Q: The target is a barnase inhibitor from Pseudomonadota: MRQGESEAIISAAQTRERCIFDVALDGLTDKGQILDALAQRFDMPRWFGHNWDALYDCLTDLSWLPGKGYVLVLTKVAPDTRAASILTDLLTDCCEYWQDRGVPFHVFAQTTRSADAA

The starting antibody Fv, numbered sequentially along each chain, is: VH: QVQLVQSGAEVKKPGASVKVSCKAFGYDFTSYSIHWVRQAPGQGLEWVGWIKPFRGDTNYAQKFQGRVTMTRDTSISTAYMELSRLRSDDTAVYYCARMQEALIYFVNDDYWGQGTMVTVSS VL: DIQMTQSPSSVSASVGDRVTIACRASQSVSEELNWYQQRPGKAPQLLIYAANILHSGVPSRFSGSGSGTDFTLTINSLQPEDFATYYCQQIYIYPTTFGGGTKLEIK

Co-folded model of the target and the binder:
């Protein structure tokens, strides 16, 4: 994500008093490393199980991070990988969960620009 | 760079079908939905539906259900929209696009084809 | 389906003017509201997403506001290139729907 775009997203989230989680994935393709990055940024509970189902459970709970809403900004997402696809689907499900409950949960994502995703 | 290139203009008679193509360049075609939006002359924008090229899943606006079919050929990175039983009020420019989708915002998604004029006249 | 109503349908203004365009949804769409600019003969281009976030490369004279059902697009200090048609779009639920458009014309 370019600096100006990240600033615009963060400014909008701050204006609406959202909890902001800016995570640069640095092109990581490994499930464990991606989970570690997200667990660290969200200050996941010690019982976090380090798998996709556990990530979903934590992101649909967030009771240890109470707030008026949440904004996740993901940058440098490795495109066209299985991990990115699973993460995207999982985050979509999290957004639906919170939408059904009237709580703002917005995900902004930018992939790394790859010349060869094949 | 991302580019969507559509097939050329079509002139059809009422009752016929039209198939518009949309060839994608500069990205992994299977990783992003392709939306179809039309615009009648002098009118606004109307969403027709989307296709997810990976598995071929589709979602059509109710107005077009039963008349529209969206397909793709992943070997040539091309999406298709076919509209059957054409009537004069189907006359429009048809766009394919990568656009912001519900729930997750891909901040780069704003890529539109050049549009394909479909004219339905007797 | 969520109906999007734009007003006004057209507006005449001069270079340097400030213009406000309204968009109303028939039910809440939270902040899931985009604005597009369309110049004659061209495909639409995204200006604003998530109600108030400027798309990359969009000049700061454009701004968006609102949540729920009532949204506005504001253009400060109009430039010659701003004379176009503007559309709002909700992406809260499918089918995604557009407003009827607002044509901004030179006075």
């Amino acid at each position: 994500m370019r600096q100006g775009e990240s600033e615009a997203i963060i400014s909008a989230a701050q204006t609406r008093e959202r909890c902001i989680f800016d995570v640069a994935l640095d092109g990581l393709t490994d499930k464990g490393q991606i989970l570690d990055a997200l667990a660290q940024r969200f200050d996941m509970p010690r019982w976090f199980g380090h798998n996709w189902d556990a990530l979903y459970d934590c992101l649909t709970d967030l009771s240890w991070l109470p707030g008026k809403g949440y904004v996740l900004v993901l940058t440098k997402v490795a495109p066209d990988t299985r991990a990115a696809s699973i993460l995207t689907d999982l985050l979509t499900d999290c957004c639906e969960y919170w939408q059904d409950r009237g709580v703002p949960f917005h995900v902004f994502a930018q992939t790394t620009r790859s010349a060869d995703a094949a | 760079q991302v580019q969507l290139v559509q097939s050329g203009a079509e002139v059809k008679k009422p009752g016929a079908s039209v198939k518009v193509s949309c060839k994608a360049f500069g990205y992994d075609f299977t990783s992003y939905s392709i939306h179809w939006v039309r615009q009648a002359p002098g009118q606004g924008l109307e969403w027709v539906g989307w296709i997810k090229p990976f598995r071929g899943d589709t979602n059509y606006a109710q107005k077009f259900q039963g008349r529209v079919t969206m397909t793709r050929d992943t070997s040539i990175s091309t999406a298709y929209m076919e509209l059957s039983r054409l009537r004069s009020d189907d006359t429009a420019v048809y766009y394919c696009a990568r656009m912001q989708e519900a729930l997750i915002y891909f901040v780069n998604d704003d890529y539109w084809g050049q549009g394909t004029m479909v004219t339905v006249s007797s | 389906d969520i109906q999007m109503t734009q007003s006004p349908s057209s507006v005449s203004a001069s270079v340097g003017d400030r213009v406000t365009i309204a968009c109303r949804a028939s039910q809440s769409v939270s902040e899931e509201l985009n604005w597009y600019q369309q110049r004659p003969g061209k495909a639409p281009q995204l200006l604003i997403y998530a109600a108030n976030i400027l798309h990359s490369g969009v000049p700061s004279r454009f701004s968006g506001s609102g949540s729920g059902t009532d949204f506005t697009l504001t253009i400060n200090s109009l430039q010659p290139e701003d004379f176009a048609t503007y559309y709002c779009q909700q992406i809260y639920i499918y089918p995604t729907t557009f407003g009827g458009g607002t044509k901004l014309e030179i006075k």

All structures and binding outcomes here are predictions, so experiments might show otherwise.

Were the binder to carry heavy-chain I104->T, how would it fare against the start?

A: Likely worse, so the start remains the incumbent. In CDR-H3, the isoleucine rests against target T88, L91 and V107. Threonine is smaller and more polar, probably a poor match for this greasy patch, though the design has no reliable pose to check.

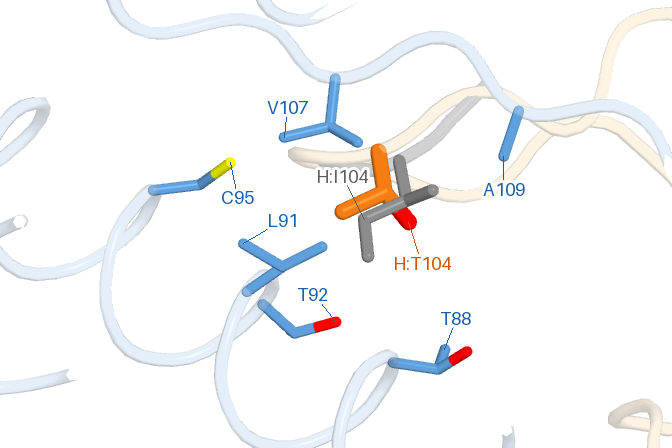
Heavy-chain I104->T near target T88, L91 and V107, with the old side chain gray, the new one orange and target residues blue. These views use one predicted model apiece and draw its polar contacts as dashes; the text goes by what most predictions agree on, which may be fewer bonds.

Q: Should I prioritize heavy-chain I104->E?

A: No, predicted binding falls. The pose is uncertain, but burying a carboxylate beside target L91 and V107 would plausibly be costly.

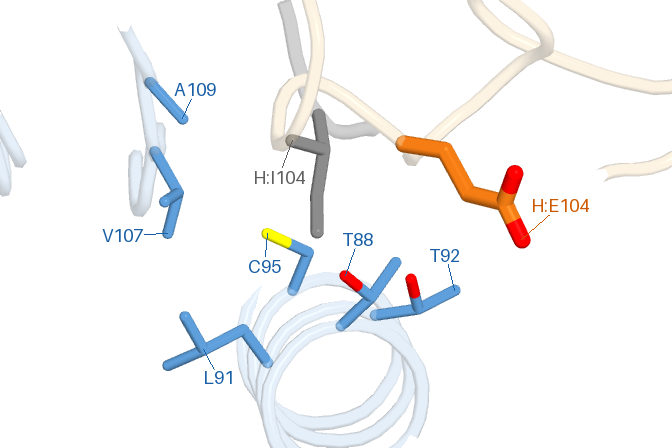
Heavy-chain I104->E with target T88, L91 and V107.

Q: Is binding enhanced by light-chain E32->D?

A: Yes, greatly, in the prediction, and this design becomes the incumbent. The CDR-L1 glutamate lies against target H106, whereas aspartate only grazes it. Keeping the charge on a shorter side chain may ease crowding, but the contacts do not explain so large a gain.

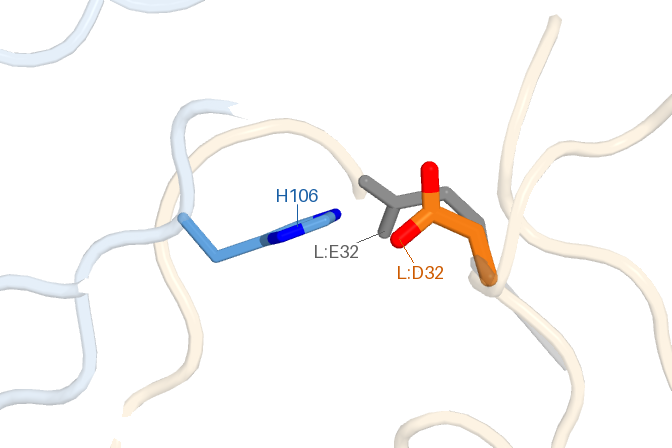
Light-chain E32->D with target H106.

Q: How would light-chain Y92->F fare against that new incumbent?

A: Likely on par, so tyrosine stays. Either ring at this CDR-L3 position leans on target Q99, suggesting that the hydroxyl adds little.

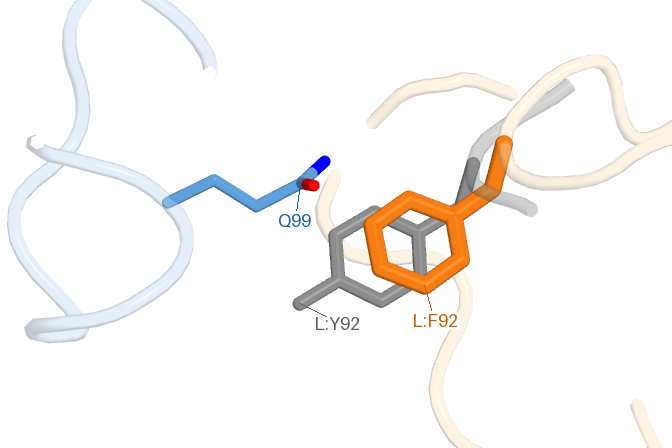
Light-chain Y92->F with target Q99.

Q: Does heavy-chain G26->L deserve priority?

A: Not particularly; expected binding is about the same, and glycine is kept. Neither residue at this CDR-H1 site touches the target consistently. A backbone hydrogen bond appears from light-chain Y92 to target Q99, without evident benefit.

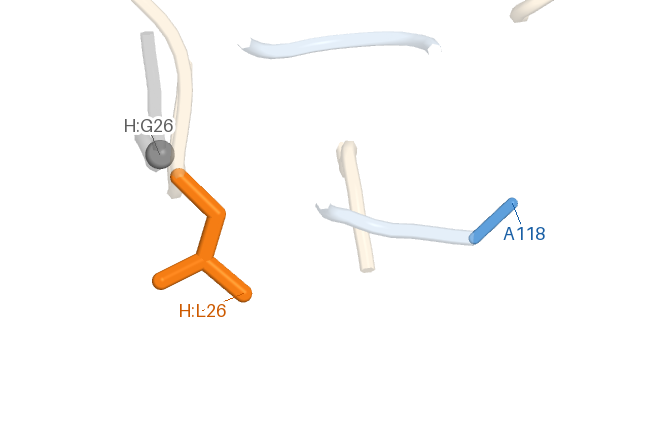
Heavy-chain G26->L with target A118.

Q: Does heavy-chain I104->K enhance binding?

A: No, modelled binding is sharply diminished. In the incumbent, isoleucine meets target T88, L91, T92 and V107. With lysine the binder shifts, and the new residue lies against target C95 and H106. It makes a backbone hydrogen bond with target V107 while heavy-chain Y105 loses its own, and heavy-chain L103 leaves target C95 and E96. The loop seems to rearrange to keep the charge out of the hydrophobic patch.

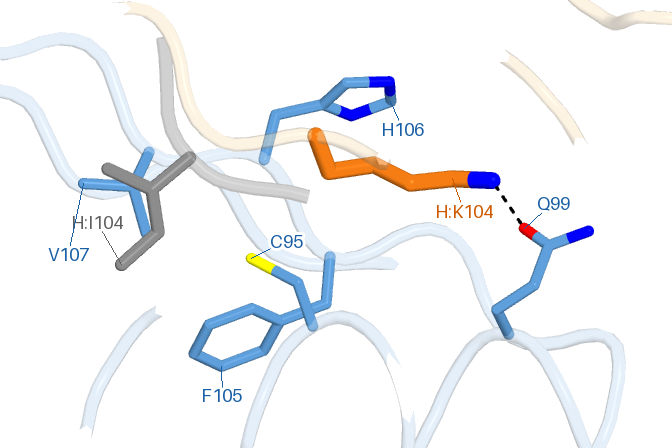
Heavy-chain I104->K, with the old binder overlaid on the new pose, near target C95, H106 and V107.

Q: How would a design carrying heavy-chain I104->N compare?

A: Likely far worse than the incumbent, so isoleucine stays. No dependable pose emerges. Asparagine is fairly close to isoleucine in size, which points to its polar amide as the problem beside target L91 and V107.

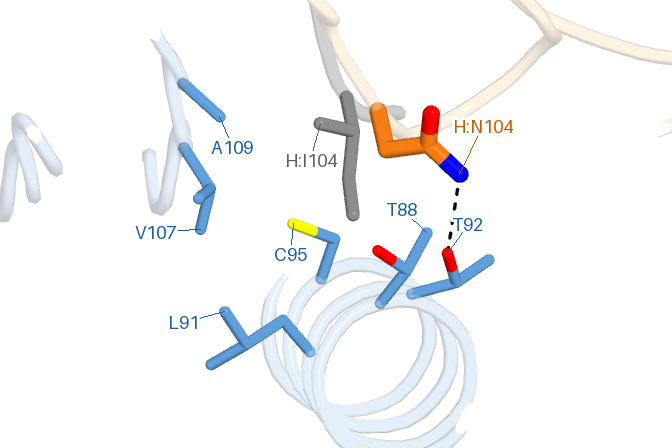
Heavy-chain I104->N with target L91, T92 and V107.

Q: Should I favor light-chain A51->E when choosing binders to make?

A: There is no particular reason to; predicted binding is essentially unchanged, and the incumbent stands. The CDR-L2 alanine just brushes target R16, while glutamate forms a salt bridge with it. That arginine already pairs with light-chain E31, so a second acid may barely repay the cost of shedding its water.

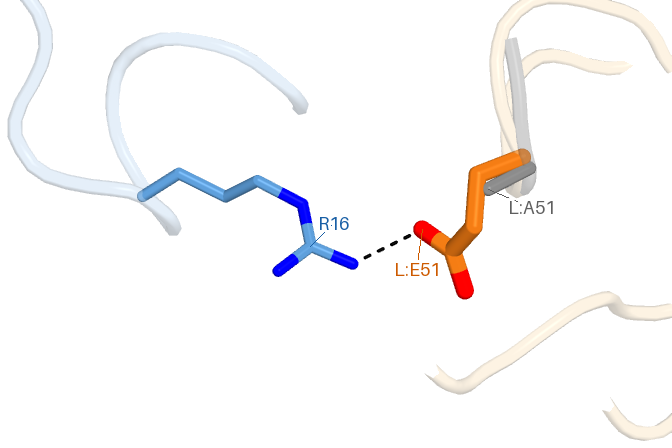
Light-chain A51->E with target R16.

Q: Is binding improved by light-chain E31->Y?

A: No, it is predicted to weaken. Tyrosine still touches target R16 but gives up the CDR-L1 glutamate's salt bridges to R16 and R18. New hydrogen bonds to R16, from light-chain N52 and the light-chain A50 backbone, apparently cannot compensate. Light-chain I53 also loses contact with target A8.

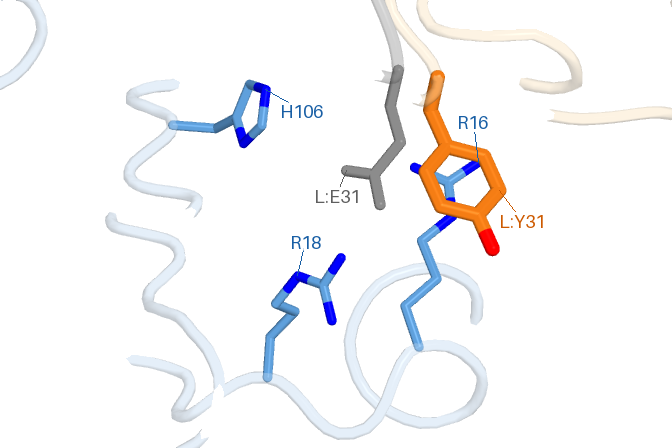
Light-chain E31->Y with target R16, R18 and H106.

Q: Were the binder to carry light-chain Y49->T, how would it do?

A: Likely worse than the incumbent. This framework tyrosine sits against target F108, and threonine, probably too short to reach, makes no lasting contact. Light-chain D32 gains a hydrogen bond to target H106, which seems not to offset the loss.

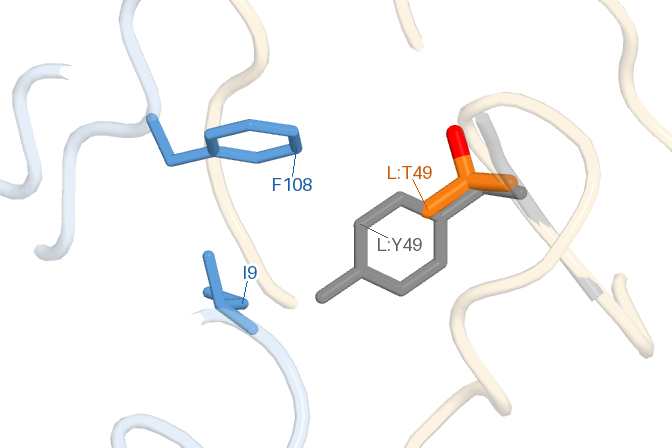
Light-chain Y49->T with target I9 and F108.

Q: Should I prioritize light-chain A50->E?

A: No, set it aside; computed binding falls steeply. The CDR-L2 alanine nestles against target F108. Glutamate may be both too bulky and too polar for that spot, though this design's placement is too uncertain to tell.

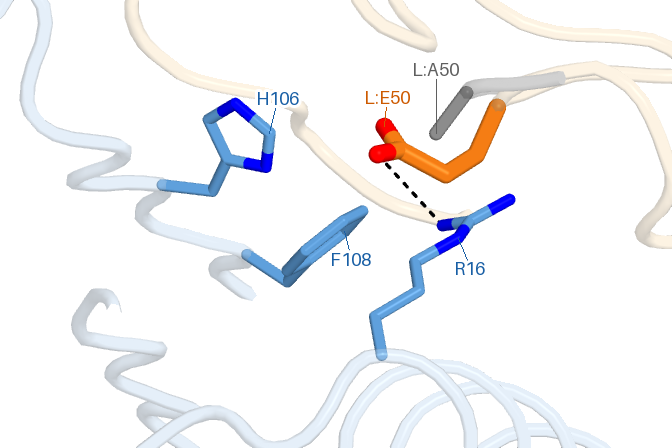
Light-chain A50->E with target R16, H106 and F108.

Q: Is binding enhanced by heavy-chain N108->D?

A: Yes, it is predicted to be, and the substitution joins the incumbent. The CDR-H3 asparagine only skims target E5 and Q110. Aspartate hydrogen-bonds to Q110 and settles against both it and target S114. That closer fit appears to outweigh having a like charge near E5.

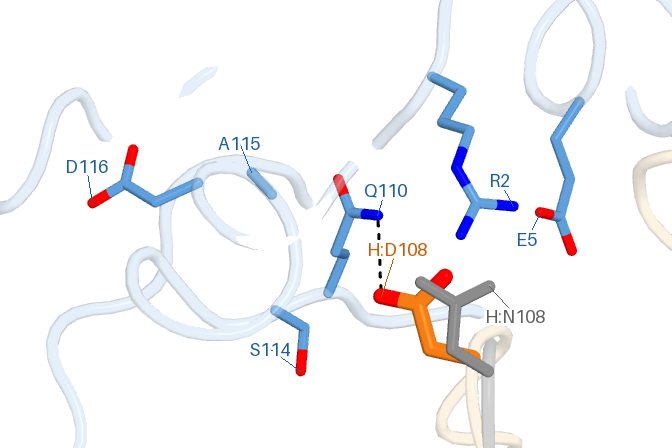
Heavy-chain N108->D with target E5, Q110 and S114.

Q: How would heavy-chain A102->Y fare against the updated incumbent?

A: Likely better, and it is carried forward. Alanine at this CDR-H3 position has no stable contact, while tyrosine reaches target T92 and E96 and hydrogen-bonds to the latter. A ring tipped with a hydroxyl plausibly suits this partly polar helix surface. Elsewhere, heavy-chain S31 and Y32 gain packing with target P79 and T111, respectively, while heavy-chain L103 and I104 lose it with target T92 and T88.

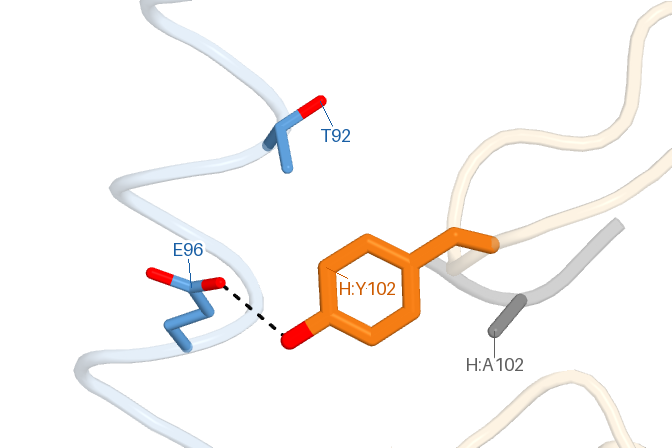
Heavy-chain A102->Y with target T92 and E96.

Q: Is heavy-chain L103->P worth prioritizing?

A: No, expected binding drops, so leucine stays. Leucine touches target C95, and proline touches both C95 and T92, so local contacts do not explain the decline. Proline may constrain the CDR-H3 backbone unfavorably, and heavy-chain S31 and Y32 no longer rest on target P79 and T111.

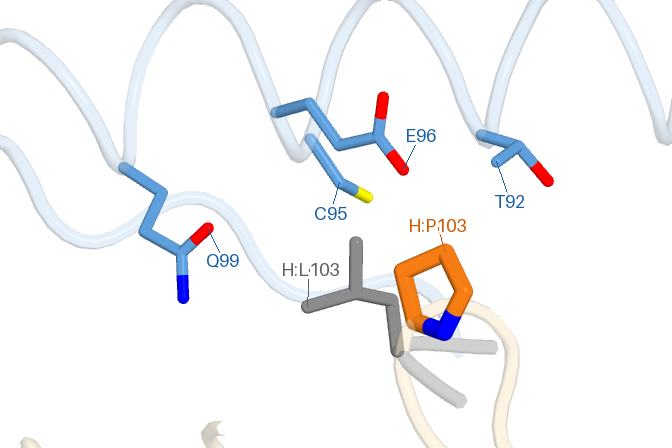
Heavy-chain L103->P with target T92, C95, E96 and Q99.

Q: Which design comes out best overall?

A: The one combining light-chain E32->D with heavy-chain N108->D and A102->Y. It is predicted to bind far better than the start, with a confidently modelled interface.

Its sequence is: VH: QVQLVQSGAEVKKPGASVKVSCKAFGYDFTSYSIHWVRQAPGQGLEWVGWIKPFRGDTNYAQKFQGRVTMTRDTSISTAYMELSRLRSDDTAVYYCARMQEYLIYFVDDDYWGQGTMVTVSS VL: DIQMTQSPSSVSASVGDRVTIACRASQSVSEDLNWYQQRPGKAPQLLIYAANILHSGVPSRFSGSGSGTDFTLTINSLQPEDFATYYCQQIYIYPTTFGGGTKLEIK

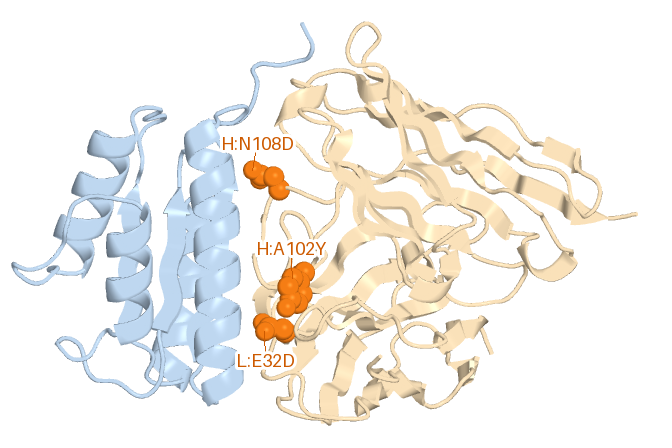
The final complex, with the target pale blue, the binder pale orange and side chains that differ from the start as orange spheres.

Q: What does this target want from a binder?

A: The predictions favor a CDR-H3 that pairs with the target's strand, through backbone hydrogen bonds from heavy-chain Y105 to target V107 and A109, and from heavy-chain V107 to target A109. Around that pairing, the heavy chain does best with hydrophobic isoleucine at 104, tyrosine at 102 reaching target T92 and E96, and aspartate at 108 facing target Q110.

In the light chain, they favor aromatic Y49 and small A50 against target F108, an acid at 31 for target R16 and R18, and the shorter acid at 32 beside target H106.

They disfavor polar or charged residues at heavy-chain 104, proline at heavy-chain 103, glutamate at light-chain 50, and losing the light-chain Y49 ring or E31 charge. An added contact, even a salt bridge, does not by itself improve predicted binding.